Substitutions in a minibinder against a Reichenbachiella response regulatory domain

The target was a response regulatory domain-containing protein from Reichenbachiella.

Target sequence: MGDYRCEQALLIDNNATDNFAHKLAIVESQLAREVKVVTSGKEAMEYLRSNGPKLPELILFDVQIPVVEGQVFLHEYASLTYLEKSKTKIVVLTYNKEVAHLERLLINSEINYFMTKPLTLESCARMGAWM

Starting binder sequence: NIKEEFEKVEKQIRKVVKRKRESGGKDEKKITKELKKLVRKALKLAQKSDDDDEFQNVLQFLLKMLKEFQ

This is the structural model for those sequences.
Amino acid sequence: MGDYRCEQALLIDNNATDNFAHKLAIVESQLAREVKVVTSGKEAMEYLRSNGPKLPELILFDVQIPVVEGQVFLHEYASLTYLEKSKTKIVVLTYNKEVAHLERLLINSEINYFMTKPLTLESCARMGAWM
Amino acid sequence: NIKEEFEKVEKQIRKVVKRKRESGGKDEKKITKELKKLVRKALKLAQKSDDDDEFQNVLQFLLKMLKEFQ
Repeated sequence: MGDYRCEQALLIDNNATDNFAHKLAIVESQLAREVKVVTSGKEAMEYLRSNGPKLPELILFDVQIPVVEGQVFLHEYASLTYLEKSKTKIVVLTYNKEVAHLERLLINSEINYFMTKPLTLESCARMGAWM
Repeated sequence: NIKEEFEKVEKQIRKVVKRKRESGGKDEKKITKELKKLVRKALKLAQKSDDDDEFQNVLQFLLKMLKEFQ
């Protein structure tokens, strides 16, 4: 049917309105065929471990997840030894955050890209070029 | 204007990253402090921009530079 850039994207965000809109944009842009939505870093890790060694090709991580929880997620993700990690892209979704928070995220070695919210068809197409 | 200020900071960041690479570990603490100040300045300039593409591009540039700095 349609060509999708990714088979699966994991969307980590505790905001239901954002999740609905972003899932729609991701699918309509054909960025990912399936979007799995989780609302916490803990839920995200549970999902990734239960489905390993298969990983989503795209992980969209909302910067509004509390700082401590986000750091725990990125730390636990870094401990995964799955070979498919080399193909997975972690994208932080942000909307004009405080400097100190952005600085902490910028030094994290697991993060591949940033993308501004809200996700649009254009921004999803841009992410498709990263895949 | 903000674009000109960013271009100056960008050049400074590239120089600091190059200096760290060439230093062989010498003065790493001082060089790291200097980079942190420049990164914060770049983020503050990016936050003043009304253009989401400019903000996005600054974040991508900084991410790239910080990975090269490591």

All structures and effects on binding described here were computed, and none was measured.

Under D52S, in the binder's third helix, predicted interaction with the target was unaffected. Aspartate and serine alike only grazed the target's Thr116, so there was apparently little to lose. The starting design remained the current lead.

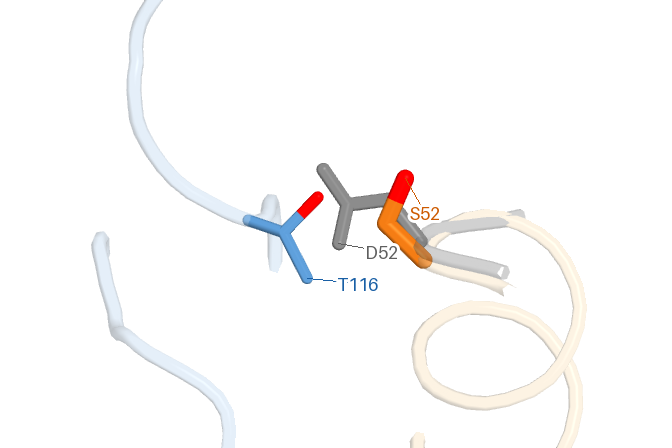
D52S beside target Thr116, with the old side chain gray, the new one orange and target residues blue. Dashes in these pictures mark polar contacts in a single prediction; the discussion ignores those that don't recur across predictions.

The Q56T mutant, also in the third helix, was predicted to bind better and became the current lead. Threonine kept the glutamine's contact with Met115 on a target strand, while binder Asp52 gained a hydrogen bond to Thr116 and binder Leu59 reached the target's Leu102. The shorter side chain may have let the helix settle closer.

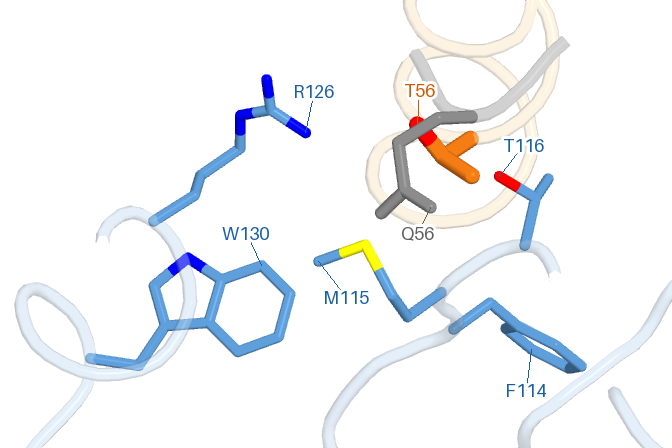
Q56T with target Phe114, Met115, Thr116, Arg126 and Trp130.

For F55K+L63F+L66R, all in the third helix, predicted binding was greatly impaired. Binder Phe55 had lain against the target's Lys97, Leu102 and Thr116, Leu63 against Leu106, Ile111 and Phe114, and Leu66 against Leu106. Three hydrophobic contact points changed at once, and no reliable complex emerged to show which mattered.

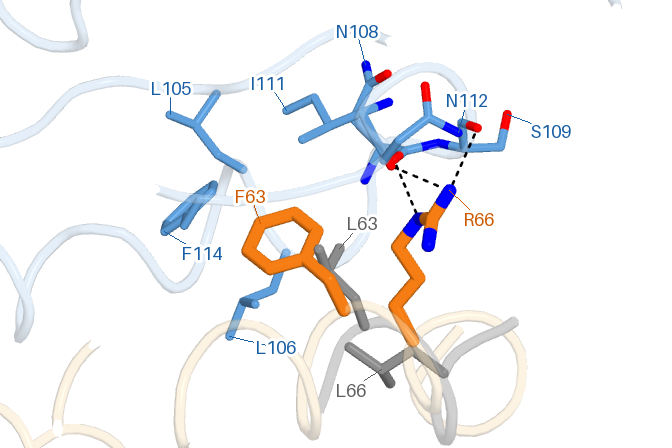
L63F and L66R with target Leu106, Asn108, Ile111 and Phe114.

After F55K alone, the modelled binder held the target far more loosely than the current lead did. Lysine hydrogen-bonded to the target's Asn96 but gave up the ring's packing, and the contacts gained with Q56T disappeared. In this setting, one polar bond seemed a poor exchange for a broad nonpolar surface.

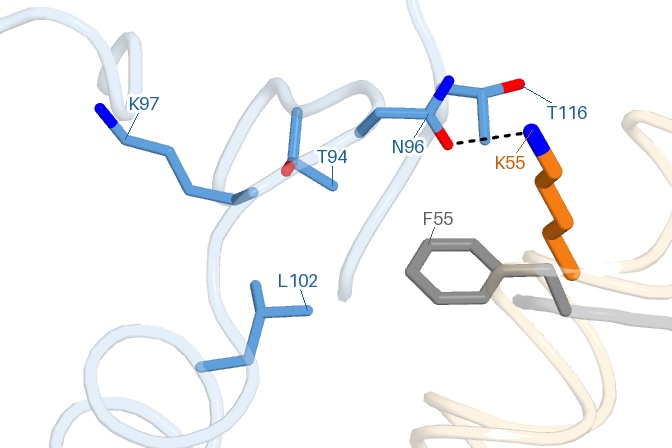
F55K with target Asn96, Lys97, Leu102 and Thr116.

Under S23L+L63F, interaction was predicted to be disfavoured. Position 23, in the binder's first helix, made no lasting target contact with either residue. Phe63 reached the target's Leu105, Asn112 and Tyr113 but left Phe114, and the bond from binder Asp52 to Thr116 was lost. The wider reach brought no net benefit, though neither substitution could be blamed separately.

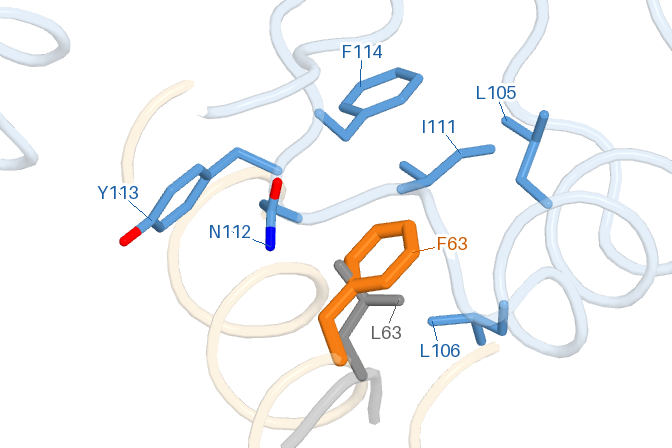
L63F with target Leu105, Leu106, Ile111, Tyr113 and Phe114.

The E7R+F55L mutant was dropped as a weaker predicted binder. Position 7, in the first helix, stayed clear of the interface. Leu55 retained the target's Lys97 and Thr116 but missed Leu102, and binder Gln47 and Asp52 lost hydrogen bonds. Leucine may have been too small to replace the ring, although it was not tested alone.

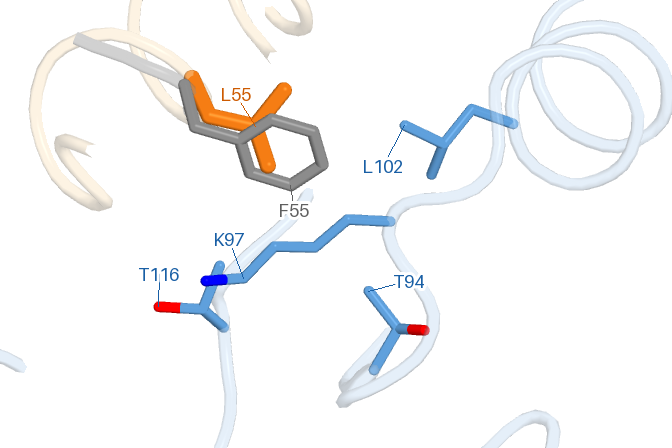
F55L with target Thr94, Lys97, Leu102 and Thr116.

With Q47S, in the second helix, predicted binding was essentially unchanged, and the current lead stood. Glutamine had rested on the target's Lys97 and bonded to its backbone, whereas serine scarcely reached it. That bond seemed to contribute little.

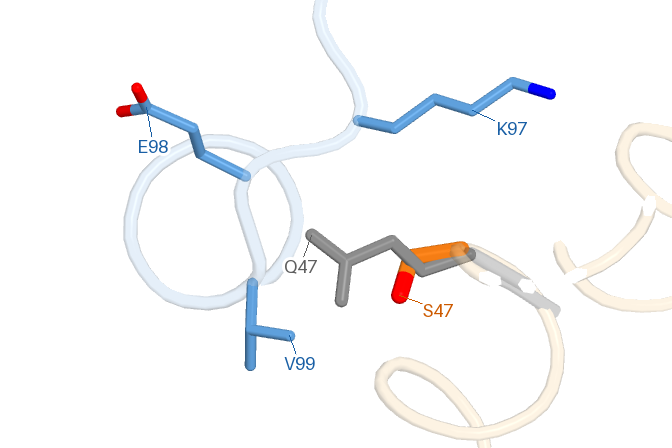
Q47S with target Lys97, Glu98 and Val99.

After D53Y+L59M, both in the third helix, the binder was predicted to hold on more tightly, and this mutant became the current lead. Tyr53 replaced a salt bridge to the target's Arg126 with packing against it, as aromatic rings often do with arginine. Met59 kept the target's Leu102 and Phe114 and added Leu106, plausibly because its long, flexible chain fitted between helix and strand. Either substitution, or both, could have supplied the gain.

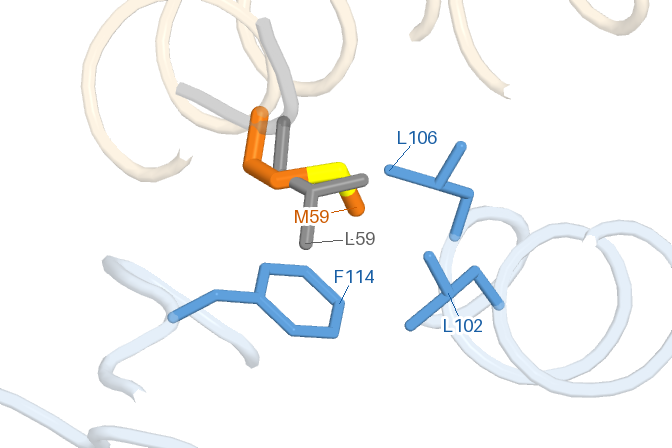
L59M with target Leu102, Leu106 and Phe114.

Under R40F+F55K+L63M, predicted interaction was strongly disfavoured. Binder Arg40, in the second helix, had formed a salt bridge with the target's Glu103, which phenylalanine could not do. The hydrophobic residues at 55 and 63 changed too, and without a credible pose the effects could not be separated.

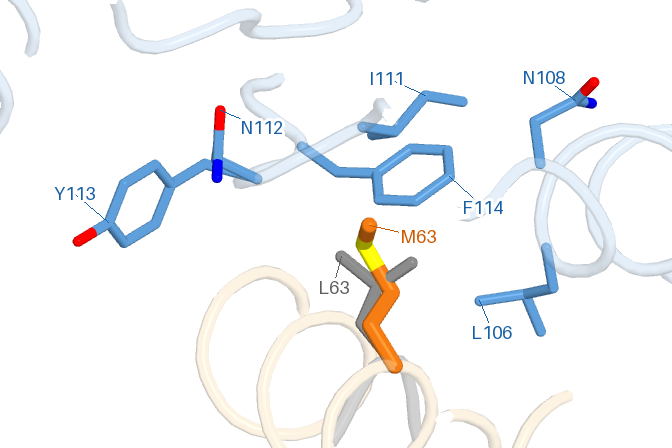
L63M, laid onto the earlier design's pose, with target Leu106, Ile111, Tyr113 and Phe114.

The F55K+L63F mutant was predicted to bind far worse and was discarded. In the current lead, Phe55 covered the target's Thr94, Lys97, Leu102 and Thr116, while Leu63 met Leu106, Ile111, Tyr113 and Phe114. The mutant found no dependable placement, suggesting that a ring at 63 could not by itself offset the one removed at 55.

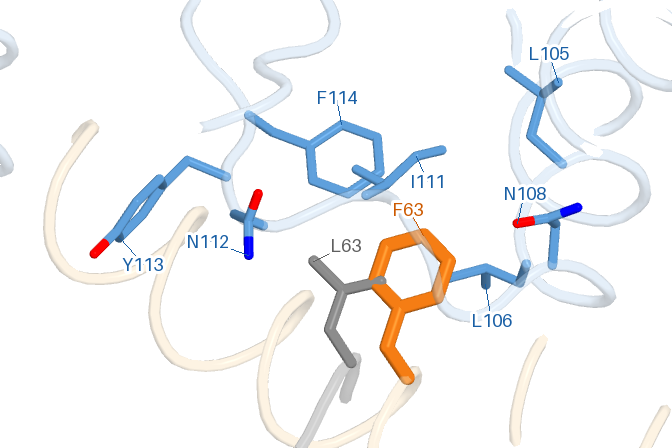
L63F with target Leu105, Leu106, Ile111 and Phe114.

For Q60N+L63F, in the third helix, predicted binding was about the same, and neither substitution was kept. Asn60 retained the target's Tyr113, added Trp130 and bonded to the Phe114 backbone, while Phe63 exchanged Tyr113 for Leu105. Losses elsewhere, including binder Lys44's contact with Val99, may have cancelled these gains.

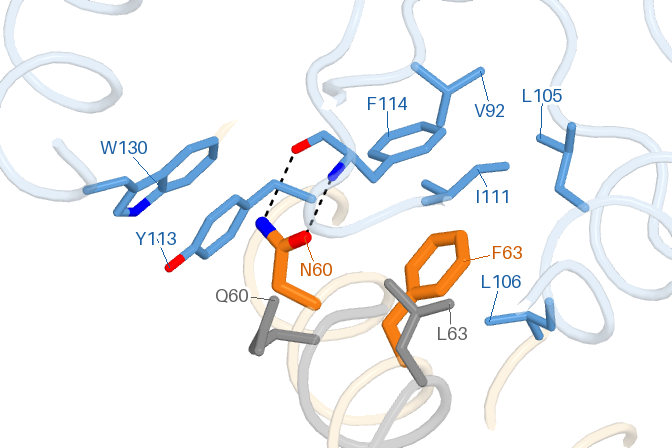
Q60N and L63F with target Leu105, Tyr113, Phe114 and Trp130.

After K48E+F55K+L63F, the predicted hold was much looser than the current lead's. Binder Lys48, in the second helix, had no stable target contact, and reversing its charge did not rescue the other two substitutions. The binding geometry again remained uncertain.

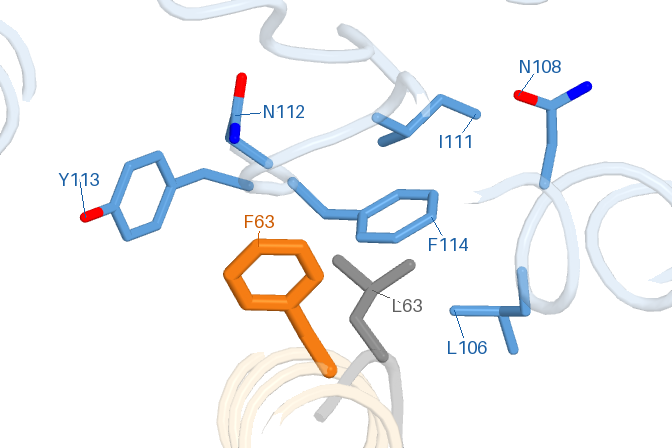
L63F with target Leu106, Ile111, Tyr113 and Phe114.

Under Q47S+F55K+L66R, computed interaction was heavily disfavoured. Ser47 bonded to the backbone of the target's Lys97, and Arg66 left Leu106 to bond with the backbone of loop residues Asn108 and Ile111. Lys55, however, touched only Thr116, and binder Ser49 and Asp52 lost hydrogen bonds. The new bonds apparently did not repay these losses.

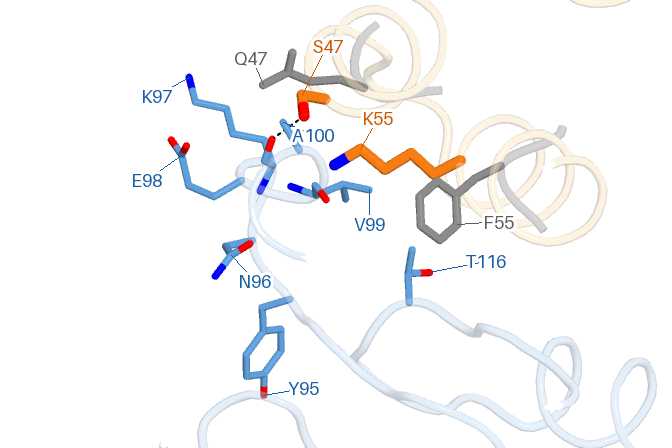
Q47S and F55K with target Asn96, Lys97, Val99 and Thr116.

The F55K+M59L mutant was set aside, with far weaker predicted binding. It removed the ring at 55 and undid the methionine that had spanned the target's Leu102, Leu106 and Phe114. Both residues had shared Leu102, so cover of that patch probably suffered, but no trustworthy pose was available to confirm this.

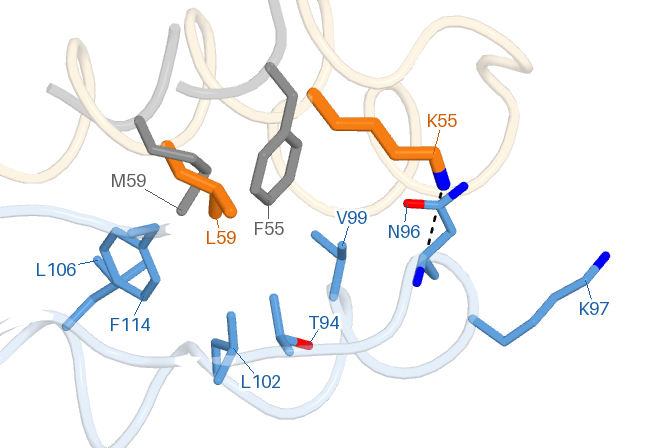
F55K and M59L with target Asn96, Leu102, Leu106 and Phe114.

For R40Q+K44I+F55N, predicted binding was severely impaired. In the second helix, Gln40 reduced the salt bridge with the target's Glu103 to a hydrogen bond, and Ile44 lost Val99. Asn55 bonded to the target's Asn96 but abandoned the ring's contacts, including Leu102, and binder Met59 left Leu106. Once more, added hydrogen bonds seemed not to make up for lost packing.

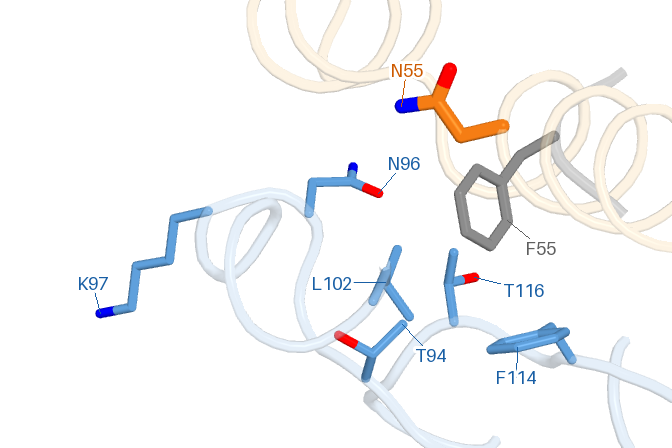
F55N with target Asn96, Lys97, Leu102 and Thr116.

After F55K+L63F+L66R, now alongside Tyr53 and Met59, the binder was predicted to grip more tightly and became the current lead. The pose shifted. Lys55 bonded to the target's Asn96 while also lying against Leu102 and Phe114, presumably through its hydrocarbon stem. Phe63 spread across Leu105, Leu106 and Ile111 through Phe114. Arg66 kept Leu106 and bonded to the backbone there and at Asn108 and Ile111, where carbonyl oxygens would suit its guanidinium group. Binder Gln47 gained backbone bonds to Val99 and Leu102, while Arg40 lost its salt bridge.

The same trio had fared very poorly before D53Y+L59M, as had F55K+L63F without Arg66 afterwards. The gain therefore appeared to depend on the combination and the pose it allowed.

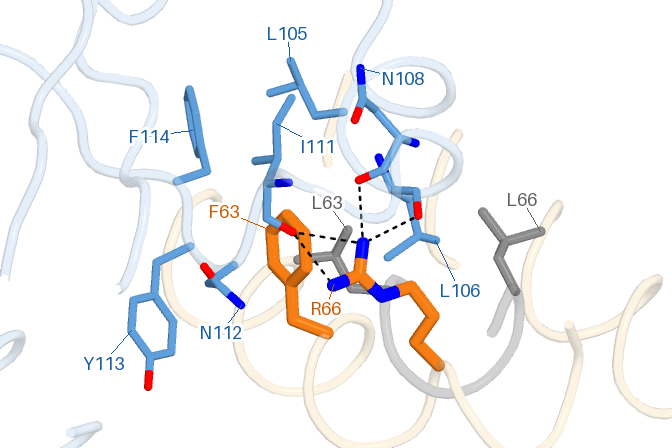
L63F and L66R with target Leu105, Leu106, Asn108, Ile111 and Phe114.

Under T56S+Q60L+R66D, predicted interaction was sharply disfavoured, and no convincing complex formed. Binder Thr56 had contacted the target's Phe114 through Thr116 and bonded to Arg126, and Gln60 had rested on Tyr113 and Trp130. Aspartate could not donate Arg66's hydrogen bonds to the loop backbone, a plausible cause, though the other two substitutions may have contributed.

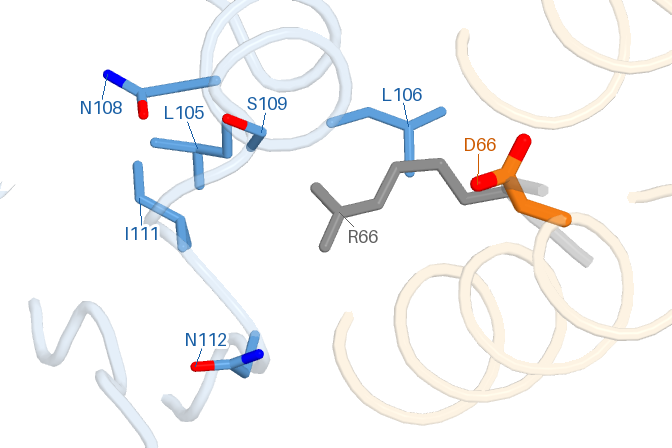
R66D, laid onto the earlier design's pose, with target Leu106, Asn108, Ser109 and Ile111.

The best design overall carried D53Y+F55K+Q56T+L59M+L63F+L66R. It was predicted to bind far better than the starting design, with a confidently modelled interface.

Final binder sequence: NIKEEFEKVEKQIRKVVKRKRESGGKDEKKITKELKKLVRKALKLAQKSDDDYEKTNVMQFLFKMRKEFQ

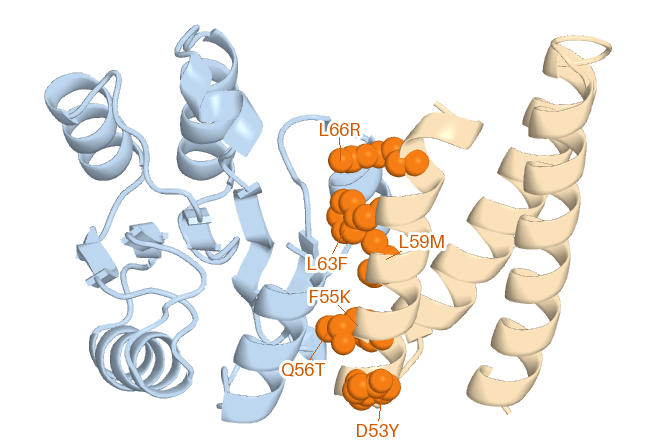
The final complex, with the target pale blue, the binder pale orange and side chains that differ from the start as orange spheres.

The predictions favoured a binder whose third helix covered the target's hydrophobic patch at Leu102, Leu106, Ile111 and Phe114. In the best design, methionine at 59 and phenylalanine at 63 did this, supported by Leu43, Leu62 and Phe69. Around that centre, the preferred residues were a compact threonine at 56 against the target strand, tyrosine at 53 against Arg126, and arginine at 66 donating hydrogen bonds to the loop backbone. Serine was tolerated at 47 and 52 before the pose shifted, although Gln47 and Asp52 both made hydrogen bonds afterwards.

Position 55 appeared to need a side chain that reached the target's Leu102. Phenylalanine served in the original pose, and lysine was favoured only with Phe63 and Arg66 in the design already carrying Tyr53 and Met59. The predictions argued against using that lysine without its partners, against the mutants with leucine or asparagine at 55 or aspartate at 66, and generally against trading nonpolar packing for hydrogen bonds alone.